# Mutating a minibinder against a Streptomyces immunity protein

The target was an Immunity protein 63 domain-containing protein from Streptomyces: MTITLEGVYAAVRSMLSGVEGLDGADVVGDGPPDAGYPHAEVHDGAVHWVVLERNKEVERRTTGDLDEFLYWAALHTTRDAASRWELDHRGLLPGCSDTRVGWLARQVQLLGLVRPEWADRFRAQIPQQCPGVHLQDVDAYPVGGRS

The starting binder was: MTIKEKAKEIIEEFLEEYPEYNVTVEELILTDEDVQAVYNMAQMTSSKNRYLRILIEYVKRKR

All structures were computed, and each verdict on whether binding rose, fell or held was a prediction rather than a measurement.

1. The first candidate carried p.Ile11Val, at a site in the binder's helix 1 with no stable target contact. The modelled interface improved, making this the current lead. Valine made no stable contact either, but binder Leu55 now packed against target Leu87, so the effect was probably indirect.

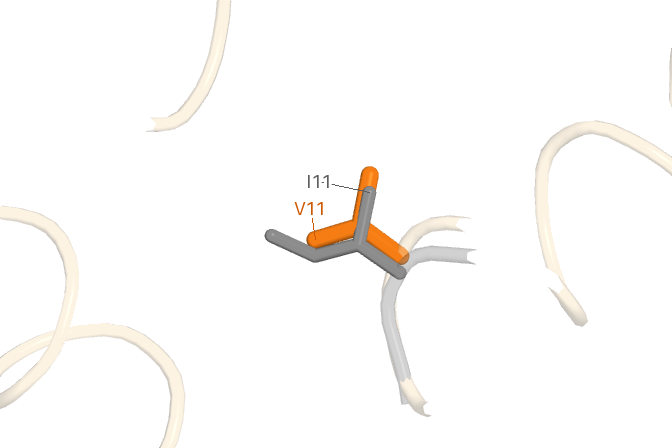
The p.Ile11Val site, with no target residue near enough to draw; close-ups show old side chains in gray, new ones in orange and target residues in blue. The close-ups each come from a single predicted structure, whose polar contacts are dashed; the text counts only contacts that most of the models share.

2. In p.Asn40His/p.Met44Ile/p.Ser47Asn, two sites lay in helix 2: Asn40 had hydrogen-bonded to target Thr99 and touched Arg100, and Met44 had rested on target Trp103 and Cys130. Loop residue Ser47 had only grazed target Gly36. The set was expected to help and was kept. His40 retained only the Arg100 contact, Ile44 preserved methionine's partners, and Asn47 hydrogen-bonded to the target's Gly36 backbone and packed against Val51. Better loop anchoring may have contributed, though no mutation was tested alone.

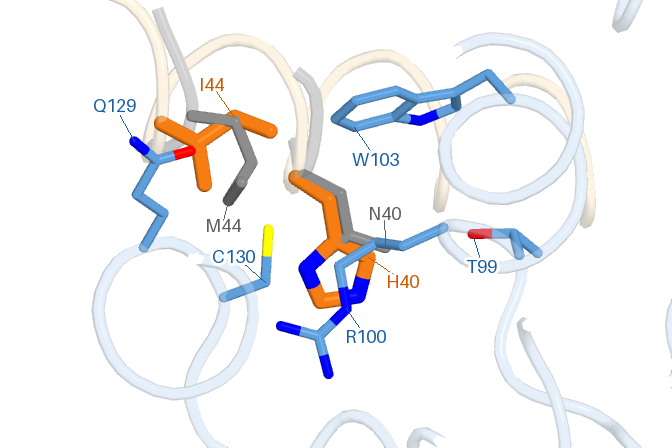
p.Met44Ile and p.Asn40His with target Thr99, Arg100, Trp103, Gln129 and Cys130.

3. Next came p.Glu17Ala/p.Tyr18His/p.Tyr58Ala. Glu17, in helix 1, had made a backbone hydrogen bond to target Arg54. Loop residue Tyr18 had contacted target Glu53 and Arg54, and Tyr58, in helix 3, target Leu87 and Asp88. The modelled interface deteriorated sharply. Ala17 kept the backbone bond, but His18 and Ala58 hardly reached the target. Losing both tyrosines' packing and hydrogen bonds was the likely cost.

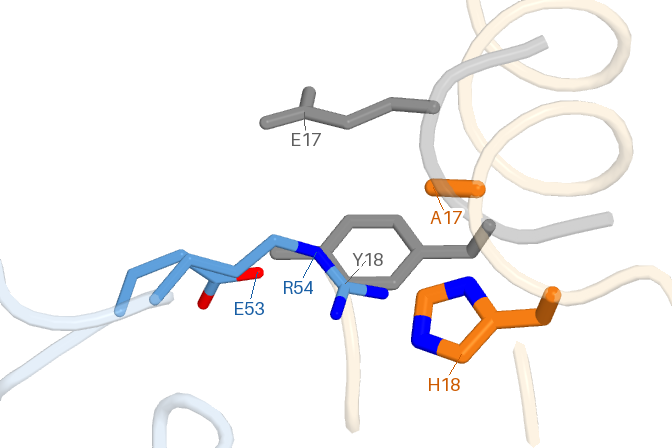
p.Tyr18His and p.Glu17Ala with target Glu53 and Arg54.

4. The pair p.Glu17Asp/p.Ile29Leu altered the residue whose backbone bonded to target Arg54 and a loop residue with no lasting target contact. It was expected to help and joined the current lead. Asp17 packed against Arg54 and formed a salt bridge with it, while Leu29 stayed clear of the target. The shorter acid may have placed its charge better, although a contribution from Leu29 could not be excluded.

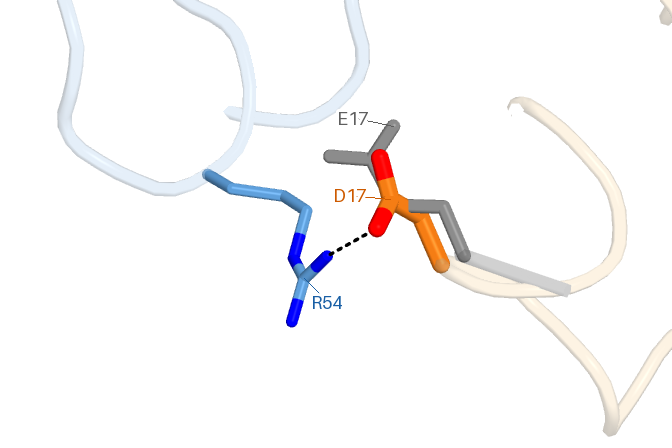
p.Glu17Asp with target Arg54.

5. The mutation p.Tyr51Met replaced a helix 3 ring that lay against target Ser83. The modelled interface deteriorated greatly. Methionine scarcely met Ser83, and binder Tyr18 lost its packing on target Glu53. A flexible chain apparently could not stand in for the broad, rigid ring.

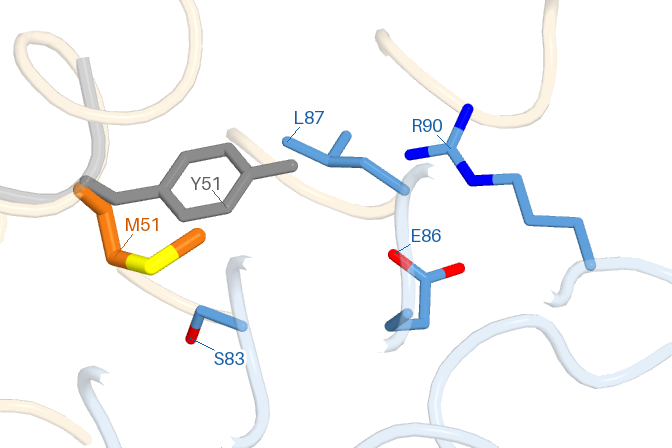
p.Tyr51Met with target Ser83, Glu86, Leu87 and Arg90.

6. Before p.Ser46His/p.Tyr58Val, loop residue Ser46 had hydrogen-bonded to target Glu59, and Tyr58 had packed on and hydrogen-bonded to target Leu87 and Asp88. The pair was expected to hurt badly. His46 merely leaned on Glu59, and Val58 touched only Leu87. Valine's short reach and lack of a hydroxyl offered a plausible, though not isolated, explanation.

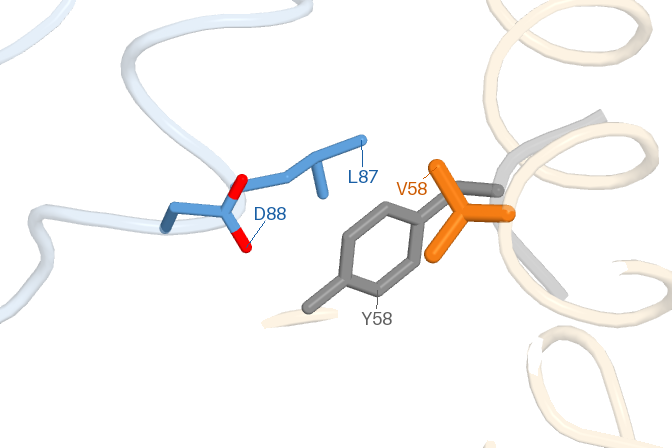
p.Tyr58Val with target Leu87 and Asp88.

7. Candidate p.Ile44Val/p.Asn49Leu/p.Leu55Tyr changed Ile44, on target Trp103 and Cys130, and two helix 3 residues: Asn49, hydrogen-bonded to target Glu53, and Leu55, then just brushing target Leu87. The modelled interface deteriorated markedly. Val44 kept its partners, and Tyr55 packed on Leu87 and bonded to target Arg90. However, Leu49 could not hydrogen-bond to Glu53, and binder Asn47 lost hold of target Gly36. These polar losses perhaps outweighed the gains.

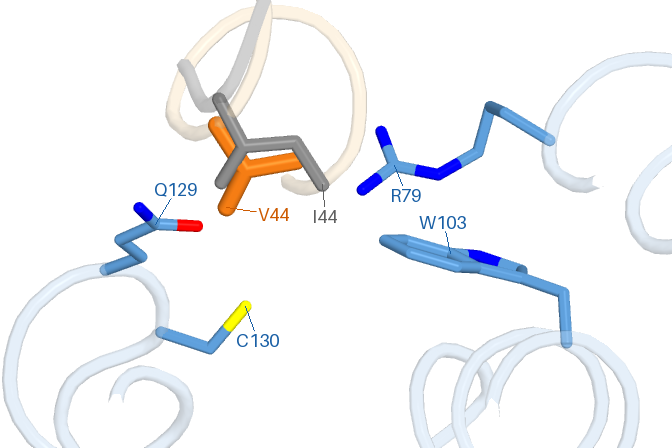
p.Ile44Val with target Arg79, Trp103, Gln129 and Cys130.

8. With p.Tyr51Leu, the ring on target Ser83 gave way to a branched aliphatic side chain. This was expected to hurt severely. Leucine made little contact with Ser83, and packing against target Glu53, Arg79 and Tyr37 was lost elsewhere. Hydrophobicity alone seemed insufficient here.

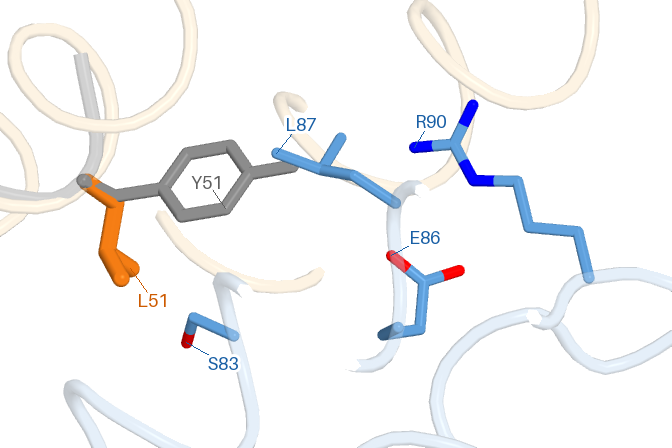
p.Tyr51Leu with target Ser83, Glu86, Leu87 and Arg90.

9. In p.Ala37Ser/p.Ser46Pro/p.Ile56Val, Ala37 of helix 2 had sat at the fringe of target Arg90 and Thr99, Ser46 had bonded to target Glu59, and Ile56 of helix 3 had made no stable contact. The modelled interface improved, and all three were carried forward. Ser37 hydrogen-bonded to Arg90, Pro46 packed on target Val58 and Glu59, and Val56 remained outside the interface. The new bond and a stiffer loop could each have contributed.

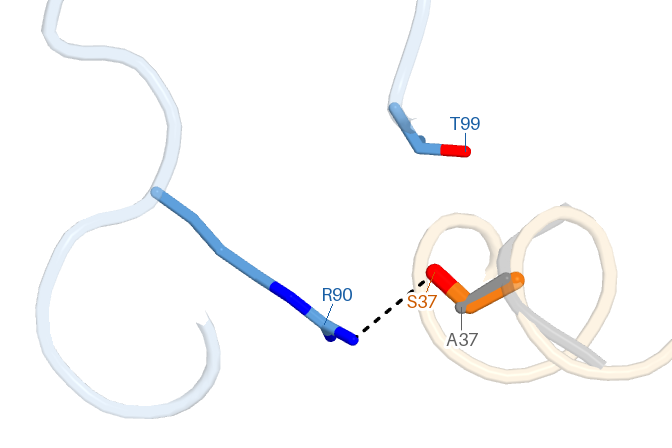
p.Ala37Ser with target Arg90 and Thr99.

10. The pair p.Gln36Asp/p.Tyr58Phe altered helix 2's Gln36, which rested on target Thr99, and Tyr58, hydrogen-bonded to target Asp88 and the Leu87 backbone. It was expected to hurt substantially. Asp36 gained hydrogen bonds to Thr99 but approached the like-charged target Asp98. Phe58 kept the packing without the hydrogen bonds. Repulsion, the missing hydroxyl or both may have been responsible.

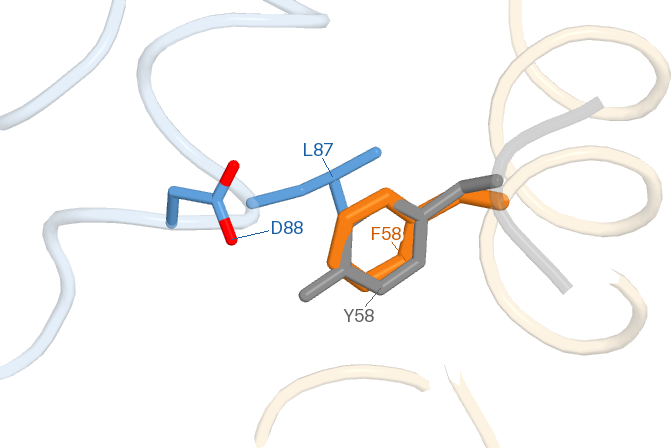
p.Tyr58Phe with target Leu87 and Asp88.

11. All of p.Arg53Val/p.Ile54Lys/p.Glu57Met fell in helix 3. Arg53 had packed on and bonded to target Tyr37, Ile54 had lain against target Asp80 and Arg84, and Glu57 had formed a salt bridge with Arg84. The modelled interface deteriorated steeply. Val53 hardly reached Tyr37, and Met57 made no stable contact. Lys54 paired with Asp80 but brought positive charge beside Arg84, which had just lost its acidic partner, a probably unfavorable exchange.

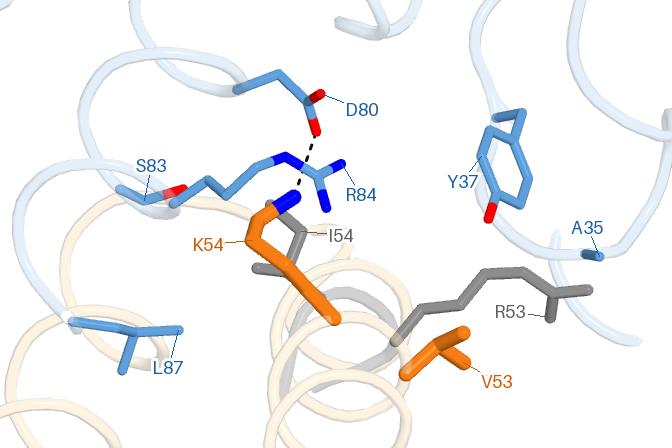
p.Ile54Lys and p.Arg53Val with target Ala35, Tyr37, Asp80, Ser83, Arg84 and Leu87.

12. Candidate p.Asp17His/p.Asp34Glu/p.Arg53Lys altered Asp17 and helix 2's Asp34, salt-bridged to target Arg54 and Arg90 respectively, plus Arg53 on target Tyr37. It was expected to hurt a great deal. Glu34 kept its bridge, but His17 lost its own, and Lys53 only skimmed target Ala35 and Tyr37. Binder Ser37 also lost its bond to Arg90. Lysine preserved the charge but apparently not the contacts of arginine's flat guanidinium group.

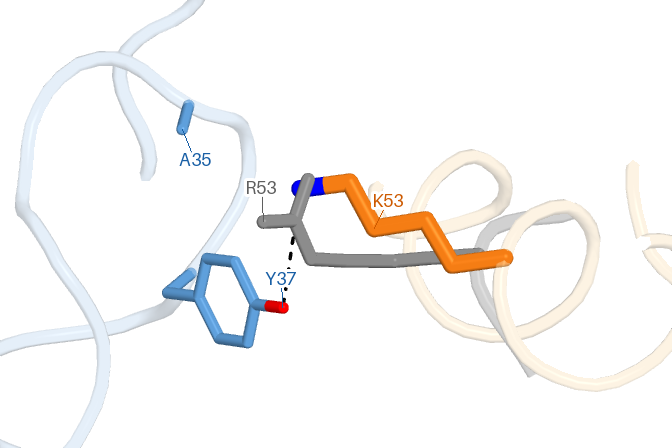
p.Arg53Lys with target Ala35 and Tyr37.

13. The mutation p.Glu57Asp shortened the acid paired with target Arg84. The modelled interface was essentially unchanged, and the current lead retained glutamate. Aspartate formed the same salt bridge, suggesting that charge mattered more than length here.

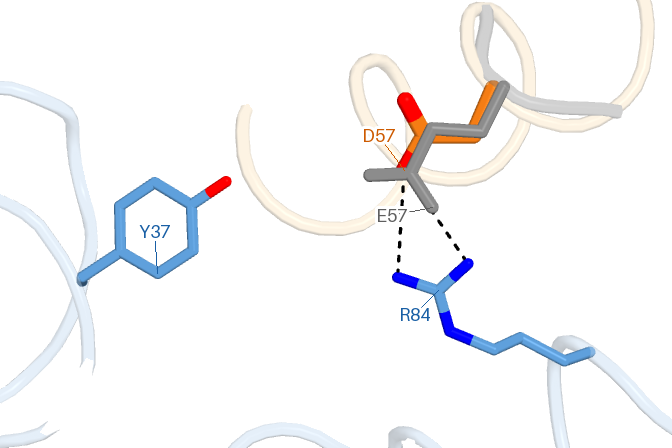
p.Glu57Asp with target Tyr37 and Arg84.

14. In p.Tyr51Asn, a small polar residue replaced the ring on target Ser83. The change was expected to hurt. Asn51 made no stable target contact, and binder Tyr18 and Asn47 lost some of theirs, despite gains in helix 2. As with methionine and leucine, the absent ring seemed to matter beyond its own site.

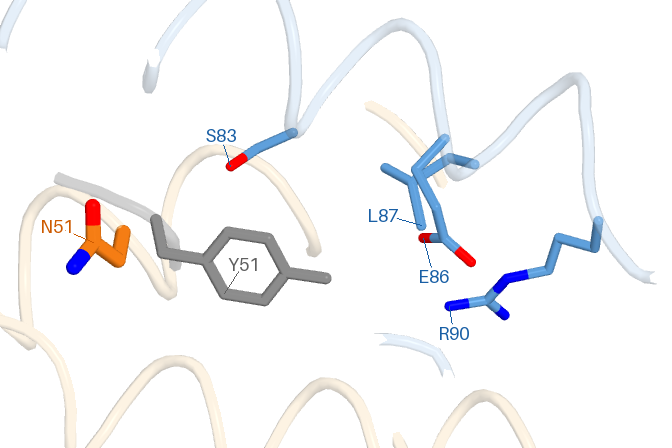
p.Tyr51Asn with target Ser83, Glu86, Leu87 and Arg90.

15. Ahead of p.Asn47Glu/p.Arg53Asp/p.Leu55Met, these residues had contacted the target at Gly36 and Val51, at Tyr37, and at Leu87, respectively. The modelled interface deteriorated. Glu47 formed a salt bridge with target Arg79 and hydrogen bonds to Trp49 and His76, but sat near the acidic Glu59. Asp53 still bonded to Tyr37 without packing on it, and Met55 lost Leu87. Repulsion and reduced packing may have outweighed the new polar contacts.

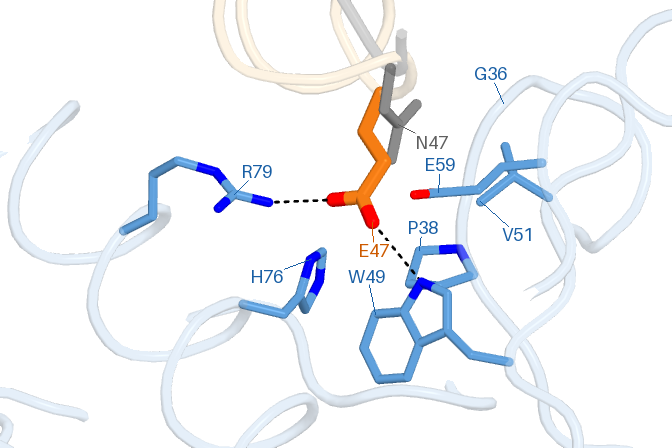
p.Asn47Glu with target Gly36, Pro38, Trp49, Val51, Glu59, His76 and Arg79.

16. The pair p.Ile44Met/p.Arg50Tyr changed Ile44, on target Trp103, and helix 3's Arg50, which bonded to target Tyr37 and Asp80 while lying near the like-charged Arg84. It was expected to make little difference and was not adopted. Met44 added target Cys130. Tyr50 packed against target Gly36, Tyr37, His76 and Asp80, hydrogen-bonding to the last. Wider packing and relief of repulsion may have offset the lost salt bridge to Asp80.

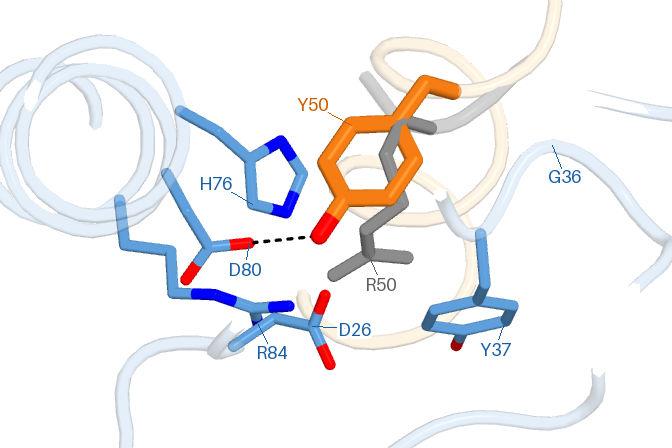
p.Arg50Tyr with target Asp26, Gly36, Tyr37, His76, Asp80 and Arg84.

17. Candidate p.Leu55Phe/p.Glu57Gln replaced the leucine on target Leu87 and the acid paired with target Arg84. The modelled interface deteriorated. Phe55 still packed on Leu87, but Gln57 offered Arg84 only a hydrogen bond, and binder Tyr58 lost contact with target Asp88. Either the missing charge or crowding by the new ring could have explained the result.

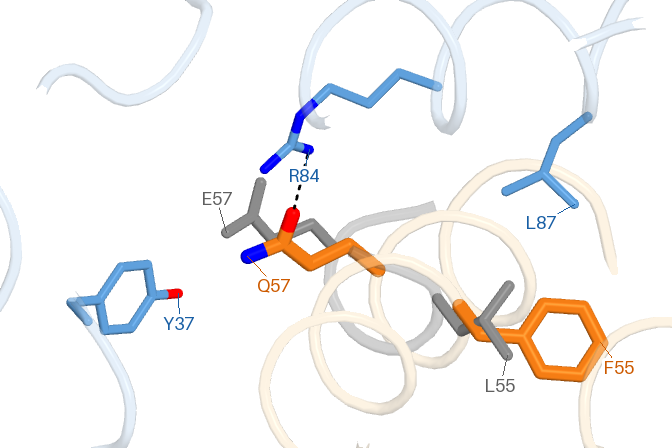
p.Leu55Phe and p.Glu57Gln with target Tyr37, Arg84 and Leu87.

The best design was candidate 9, carrying p.Ile11Val/p.Glu17Asp/p.Ile29Leu/p.Ala37Ser/p.Asn40His/p.Met44Ile/p.Ser46Pro/p.Ser47Asn/p.Ile56Val. Its modelled interface was confidently predicted and far better than the starting one.

Its sequence was: MTIKEKAKEIVEEFLEDYPEYNVTVEELLLTDEDVQSVYHMAQITPNKNRYLRILVEYVKRKR

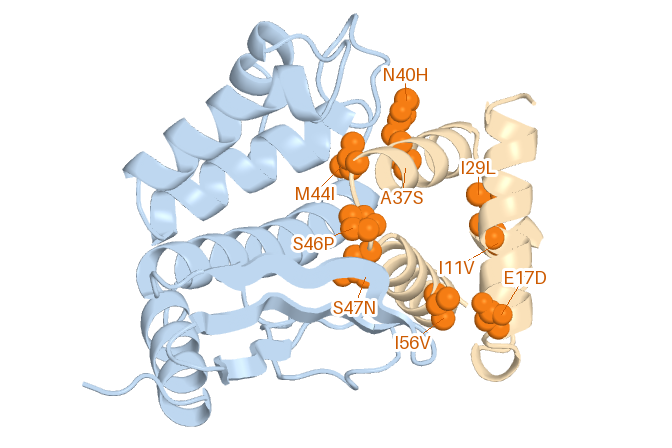
The final complex, with the target in pale blue, the binder in pale orange and side chains differing from the start as orange spheres.

The predictions favored a binder that met the target's arginines with acids: Asp17 for Arg54, Asp34 for Arg90 (assisted by Ser37), and glutamate or aspartate at 57 for Arg84. Tyrosine at binder position 51, against target Ser83, had the clearest support, since every replacement was expected to hurt on its own. Evidence from combined mutations also favored binder Tyr58 on target Leu87 and Asp88, Arg53 on target Tyr37, and hydrogen-bond donors Tyr18 and Asn49 at target Glu53.

The preferred models also placed isoleucine or methionine at 44 on target Trp103, arginine or tyrosine at 50 by target Asp80, and the binder's Pro46 and Asn47 against target Val58 and Gly36. The changes to avoid, on these predictions, were trimming the interface tyrosines, neutralizing the acids paired with arginines, and introducing like charges beside target Arg84, Glu59 or Asp98, even where new hydrogen bonds or salt bridges came with them.